# Fitting a nanobody to a YlxR domain

The surface this nanobody covers, on a YlxR domain-containing protein from Bacillota, combines arginines from a strand and a helix, several glutamates, and nonpolar side chains.

Target sequence: MENKSGQGKEKRIPERQCLGCNRHRPKREMLRVVRGPDGSISLDFTGKKSGRGAYVCPERKCLQKARKSRRIENNLGCSIPEQVYDEMESELQAYEDRGTGNERAE

Starting nanobody: EVQLVESGGGLVQPGGSLRLSCTASGMVNRILVMGWYRQAPGNQRELAATISFTARTDYADSVKGRFTISRDKNTVYLQMNSLKPEDTAVYYCHLVRLRGGGTTKDYWGQGTQVTVSS

Structure prediction before any mutation:
Amino acid sequence: MENKSGQGKEKRIPERQCLGCNRHRPKREMLRVVRGPDGSISLDFTGKKSGRGAYVCPERKCLQKARKSRRIENNLGCSIPEQVYDEMESELQAYEDRGTGNERAE
Amino acid sequence: EVQLVESGGGLVQPGGSLRLSCTASGMVNRILVMGWYRQAPGNQRELAATISFTARTDYADSVKGRFTISRDKNTVYLQMNSLKPEDTAVYYCHLVRLRGGGTTKDYWGQGTQVTVSS
């Protein structure tokens, strides 16, 4: 992909499919589930984690759909323990509660 | 259902600096991207800078190295340094919000004028 600041009228915007809802959308709007070099699985809220990634919309329902369908595991080529999914869903829910929509979280 | 309030525009000499801000109110959860587009007279609206919910930034080539976008909660800032006459435009705040089920909605501010003139 060419440089990140190259968004122009004629350039393609890189898109990814959400493994929960199947919609395609710009990568910058998607949350990565990352398989790290050590094999660990986690959500990438910083945009800086190294490793292979599968994409979902940043809402718990999309993660739940992807979990139920095993599409994250198929995409990453690994098993994901139930406890890791539970932790990721809790983390995403907490993000939704404290994210950009919680005006009283100060 | 989301309202965007912009500020910080004005008249500045070439080489000067301005800082734009835009605050979102209303249904401000699930913001995926905030950013700035600009439109000079006679031109189409073009992207200047965006920042995602993971803090990933993207800039137009014409502003890279001179503009810096940042975000604090529901407010996005655009620091514009080394301004040139070609940066003269109306700058529009832009927000993409996730609506559930993978659908999104775009919101736009009213625009703030930036004029770079000697």
């Amino acid at each position: 992909m060419e440089n990140k600041s190259g968004q122009g009228k004629e350039k393609r915007i890189p898109e990814r499919q959400c493994l929960g809802c199947n919609r395609h959308r710009p990568k910058r709007e998607m949350l990565r589930v990352v398989r790290g070099p050590d094999g660990s699985i986690s959500l990438d809220f910083t945009g800086k984690k190294s490793g292979r990634g599968a994409y979902v919309c940043p809402e718990r329902k999309c993660l739940q759909k992807a979990r139920k369908s095993r599409r994250i595991e198929n995409n990453l080529g690994c098993s994901i323990p139930e406890q890791v999914y539970d932790e990721m869903e809790s983390e995403l829910q907490a993000y939704e509660d404290r994210g950009t929509g919680n005006e009283r979280a100060e | 259902e989301v309202q965007l309030v912009e500020s910080g525009g004005g008249l500045v000499q070439p080489g000067g600096s301005l800082r734009l801000s835009c605050t979102a109110s209303g249904m401000v959860n699930r913001i995926l991207v905030m950013g700035w587009y600009r439109q000079a007279p006679g031109n189409q609206r073009e992207l200047a800078a965006t920042i995602s919910f993971t803090a990933r930034t993207d800039y137009a080539d014409s502003v890279k190295g001179r503009f810096t976008i940042s975000r604090d909660k529901n407010t996005v800032y655009l620091q514009m340094n080394s301004l040139k006459p070609e940066d003269t435009a109306v700058y529009y705040c832009h927000l993409v919000r996730l609506r559930g089920g993978g659908t999104t909605k775009d919101y736009w501010g009213q625009g703030t004028q930036v004029t770079v003139s000697s």

Nothing here is measured: all structures and binding effects are computed predictions. Numbering runs sequentially along each chain, not by an antibody scheme.

Initially, the binder's CDR1 reaches target R28, E29, P58 and E96. CDR2 covers R28 through L31, along with F45, P58 and Y95, while CDR3 meets R23, R25, P58 and E59. The starting nanobody is the first running best, and every mutation is in the binder.

## 1. G101R

G101 in CDR3 makes backbone hydrogen bonds with target R23 and E59. Relative to the running best, G101R is likely neutral for binding, and it is not kept. Arginine preserves both bonds, which need no particular side chain. The pose shifts, and binder R30 gains a salt bridge to target E59.

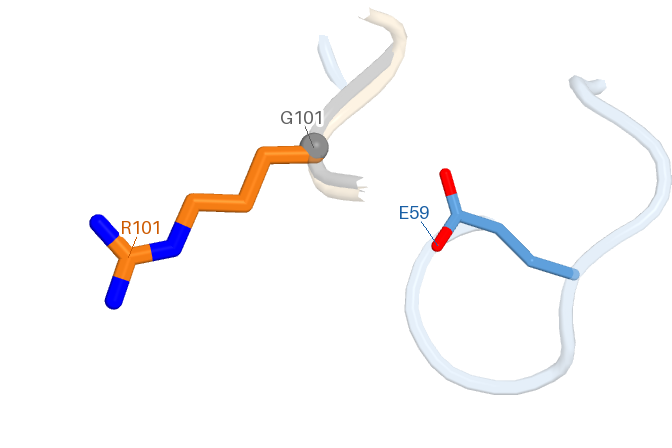
G101R beside target E59, with the old side chain gray, the new one orange and target residues blue. These views use one predicted model apiece and draw its polar contacts as dashes; a bond that most other predictions lack is treated as absent in the text.

## 2. V96S

V96 in CDR3 only grazes target E29. V96S is expected to leave affinity intact and is set aside. Serine finds no steady partner, suggesting a peripheral position. As the binder shifts, its D58 pairs with target R28, while V33 loses contact with that arginine.

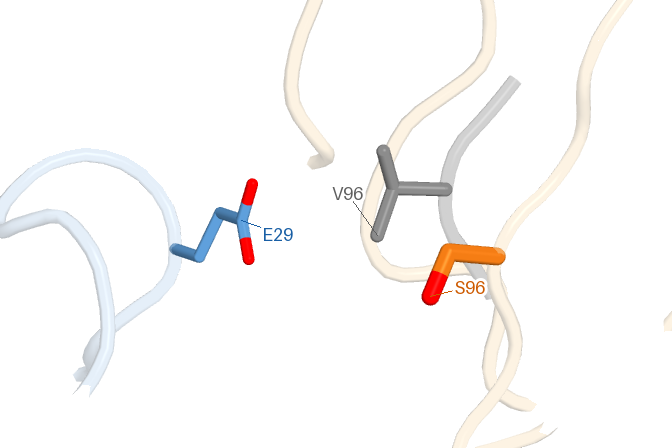
V96S with target E29.

## 3. T103I+T104S

In CDR3, T103 brushes target R23 and R25, and T104 rests against R25. The T103I+T104S form is predicted to grip more tightly and becomes the running best. I103 packs against R23, S104 hydrogen-bonds to R25, and binder L32 also reaches R25. Arginine offers both a hydrocarbon stem and a polar tip, so either mutation could be helping.

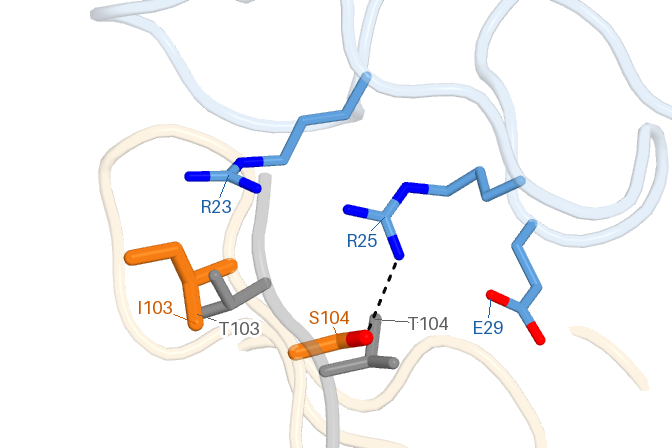
T103I+T104S with target R23, R25 and E29.

## 4. D58E

D58 in CDR2 makes only marginal contact with target R28. The binder with D58E is predicted to match the running best, so aspartate stays. The longer glutamate forms a salt bridge to R28, but the pose moves and binder L32 leaves target R25, perhaps offsetting the gain.

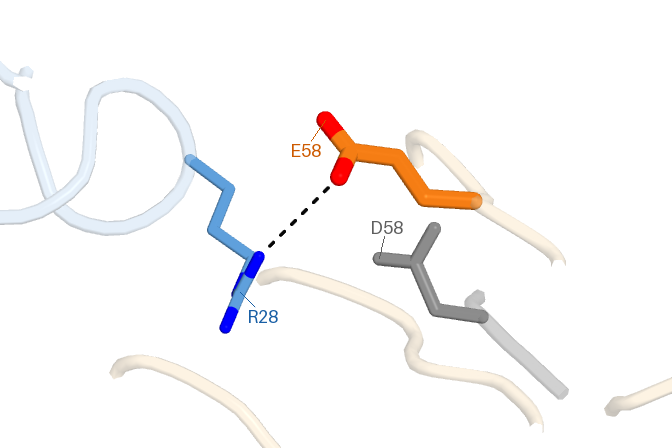
D58E with target R28.

## 5. G101S

Binder G101 now hydrogen-bonds through its backbone to target E59. Given G101S, the variant is expected to fall far short of the running best, and it is dropped. No reliable pose emerges. Arginine was tolerated here with the earlier CDR3, so size alone is a poor explanation, and the cause remains unclear.

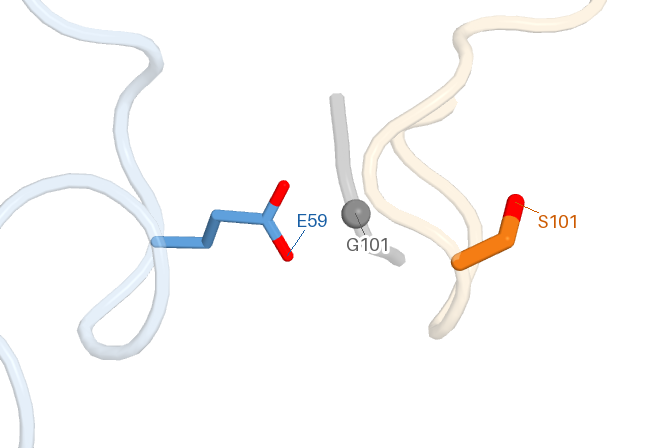
G101S laid onto the earlier design's pose, with target E59.

## 6. T54V+G101S+G102D

T54 in CDR2 lies against target F45. The backbones of binder G101 and G102 bond to target E59, and G102 also bonds to R25. The prediction is that T54V+G101S+G102D greatly weakens binding, so none is kept.

V54 retains F45 and D102 finds target C21, R23 and R25, but both backbone bonds to E59 vanish, as does the salt bridge from binder R30 to target E96. G101S fared badly alone and could suffice to explain this.

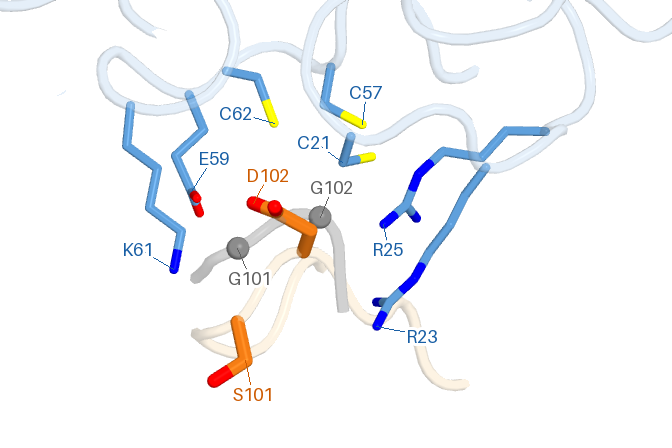
G101S and G102D with target residues including C21, R23, R25, E59 and K61.

## 7. S52N

S52 in CDR2 packs against target R28. S52N is likely beneficial for binding and joins the running best. Asparagine keeps the packing and adds a hydrogen bond to the R28 backbone, probably because its amide reaches farther than serine's hydroxyl. In the adjusted pose, binder V33 returns to R28 and binder R30 pairs with target E59.

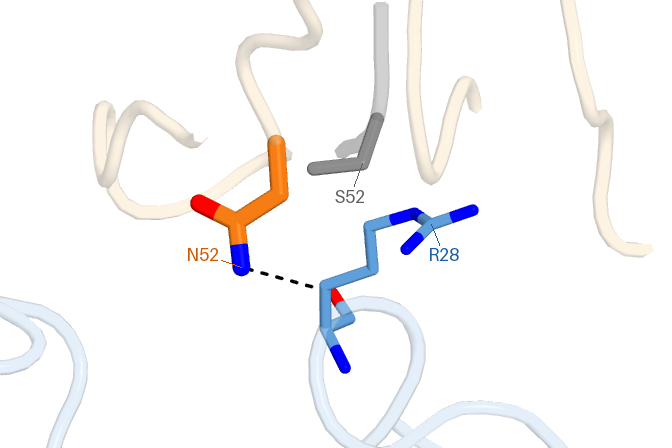
S52N with target R28.

## 8. L32K+T50Q+G102L

L32 in CDR1 sits against target E29 and P58, T50 in CDR2 skims R28, and the G102 backbone bonds to R25 and E59. L32K+T50Q+G102L is expected to lower affinity sharply and is discarded. The complex cannot be placed with confidence. Lysine may disrupt nonpolar packing, or leucine may crowd the glycine's site, but the effects cannot be separated.

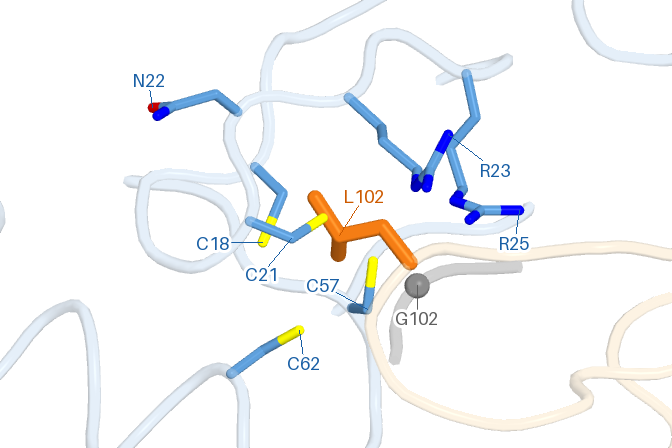
G102L laid onto the earlier design's pose, with target residues including C21, R23, R25 and C57.

## 9. T54S+L98I

Binder T54 touches target F45 and T46, while L98 in CDR3 lies against P58 and E59. The T54S+L98I form is predicted to grip far less tightly and is not adopted.

S54 hydrogen-bonds to the F45 backbone and touches Y95, but I98 loses P58, and binder G101 loses its bond to E59. Isoleucine branches closer to the backbone than leucine and may fit poorly here, though neither mutation is tested alone.

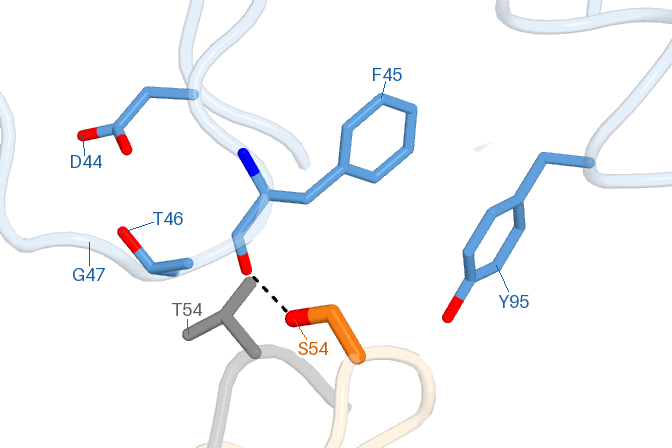
T54S with target D44, F45, T46, G47 and Y95.

## 10. L32F+G101L+G102D

Binder L32 contacts target E29 and P58, both glycines bond to E59, and G102 also holds R25. The binder with L32F+G101L+G102D is predicted to underperform the running best by a wide margin, and it is left behind.

None of the new residues keeps a steady contact. The binder moves, bringing its I31 against target P58 and Y95. The larger side chains may collectively be incompatible with the previous fit.

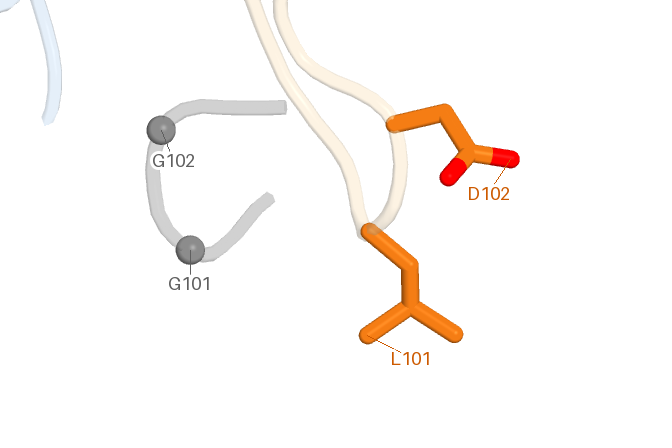
G101L and G102D, with the old binder laid onto the new pose and no target residue near enough to draw.

## 11. T54L

Binder T54 still rests on target F45 and T46. Given T54L, the variant is expected to equal the running best, which stays unchanged. Leucine suits the aromatic F45, but T46 is lost and binder F53 leaves F45. Binder R56 also nears the like-charged target K48, so gains and costs may cancel.

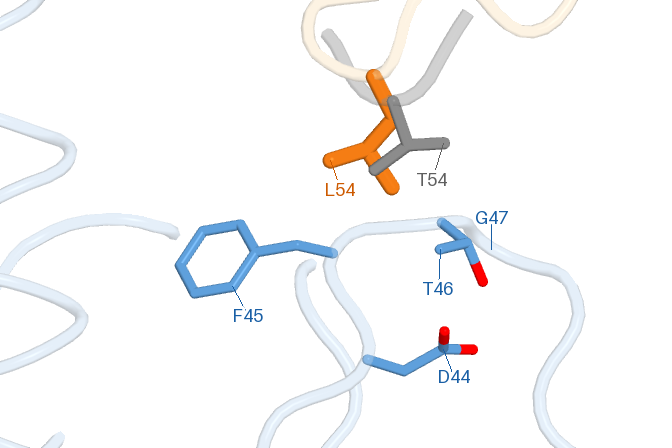
T54L with target D44, F45, T46 and G47.

## 12. N29L+L32D+F53H

In CDR1, N29 touches target T100 and L32 touches E29 and P58. F53 in CDR2 spans target E29, M30, L31, F45, P58 and Y95. The prediction is that N29L+L32D+F53H severely weakens binding, and it goes no further.

No dependable pose results. Aspartate beside target E29 could be repelled, and histidine is more polar than this largely hydrophobic patch would favor, but no single mutation can be blamed.

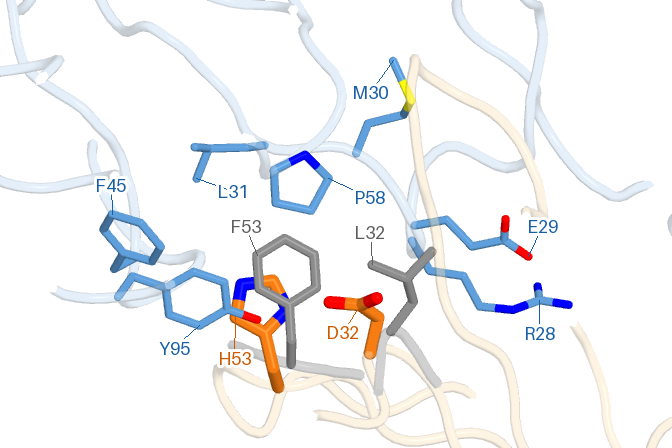
L32D and F53H laid onto the earlier design's pose, with target residues including E29, M30, L31, F45, P58 and Y95.

## 13. I103L

Binder I103 leans on target R23. I103L is likely neutral for binding, so isoleucine remains. Leucine makes the same contact, suggesting that either shape can cover the arginine's stem.

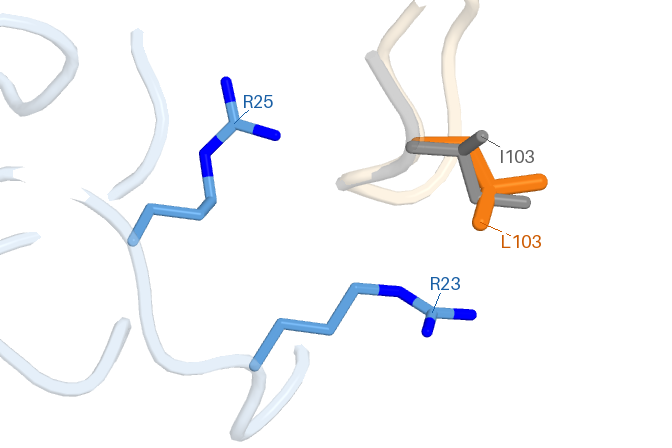
I103L with target R23 and R25.

## 14. T50V+T54L+R99I

Binder T50 barely reaches target R28, T54 contacts F45 and T46, and R99 in CDR3 has no steady partner. T50V+T54L+R99I is expected to raise affinity, and all three are carried forward.

V50 packs against R28, L54 lies on F45, and I99 still lacks a stable contact. T54L was neutral alone, which points to the other mutations or the combination. Replacing threonine's hydroxyl with a methyl beside R28 is a plausible contribution, though an unproven one.

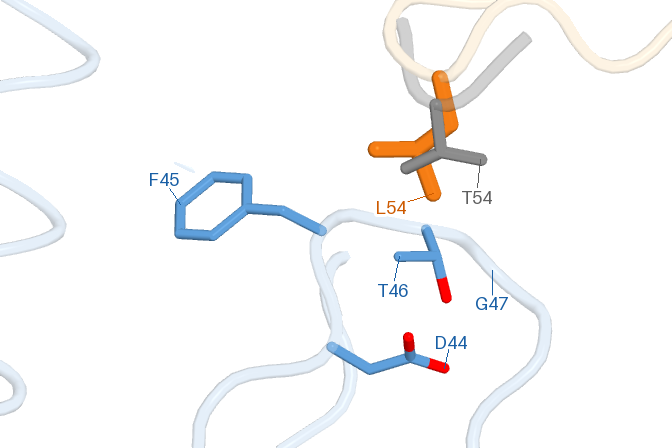
T54L with target D44, F45, T46 and G47.

## 15. V33D+F53L

V33 in CDR1 packs against target R28, and binder F53 covers target E29, M30, L31 and P58. The V33D+F53L form is predicted to grip much less tightly and is rejected. It yields no trustworthy pose. Aspartate might complement R28, but a charge in a packed site can be costly, and leucine lacks phenylalanine's broad ring. Either could be responsible.

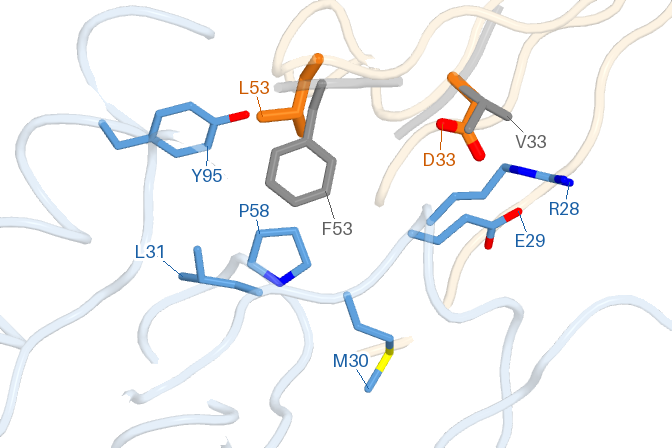
V33D+F53L laid onto the earlier design's pose, with target R28, E29, M30, L31, P58 and Y95.

## 16. N52Q

Binder N52 packs against target R28 and hydrogen-bonds to its backbone. The binder with N52Q is predicted to underperform the running best badly, so asparagine stays. Glutamine hardly touches R28, and a salt bridge from binder D58 to R28 also disappears. One extra methylene probably puts the amide out of position.

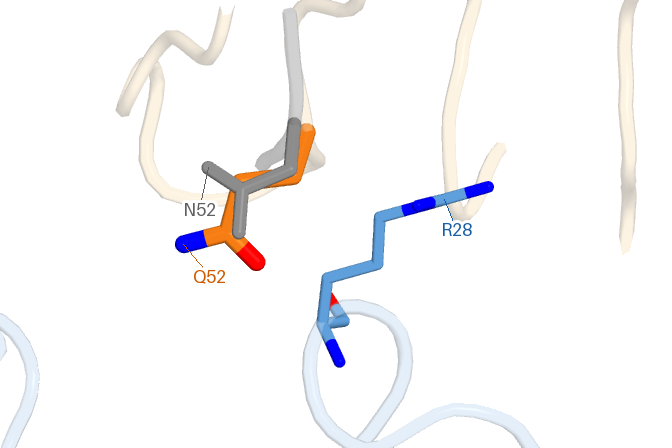
N52Q with target R28.

## What this target wants

Design 14 is the overall best, carrying T50V+S52N+T54L+R99I+T103I+T104S. It is predicted to bind far better than the start, with a confidently modelled interface.

Final nanobody: EVQLVESGGGLVQPGGSLRLSCTASGMVNRILVMGWYRQAPGNQRELAAVINFLARTDYADSVKGRFTISRDKNTVYLQMNSLKPEDTAVYYCHLVRLIGGGISKDYWGQGTQVTVSS

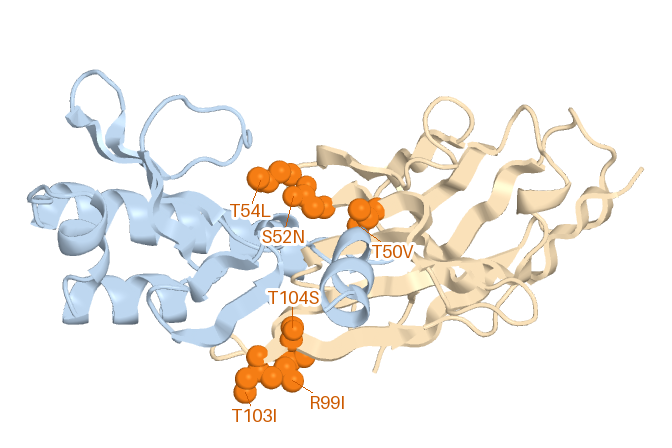
The final complex, with the target pale blue, the binder pale orange and side chains that differ from the start as orange spheres.

The predictions favor surrounding target R28 with binder V33 and V50 for packing, D58 for charge pairing, and N52 for a backbone hydrogen bond. Length matters at 52, where serine does less well and glutamine far worse.

They also favor nonpolar cover: binder L32, F53 and L98 around target P58, with F53 extending over target E29 through L31. Threonine or leucine at binder 54 serves for target F45.

In CDR3, the favored design has glycines at 101 and 102 bonding to target E59, which also pairs with binder R30. Isoleucine or leucine at 103 covers target R23, while S104 and the G102 backbone hold R25.

The predictions argue against G101S and N52Q individually. Changes at binder 32, 33, 53, 98 and 102 also call for caution, although they appear only in unfavorable combinations. An added salt bridge or hydrogen bond is not enough by itself, since the pose can shift and give up contacts elsewhere.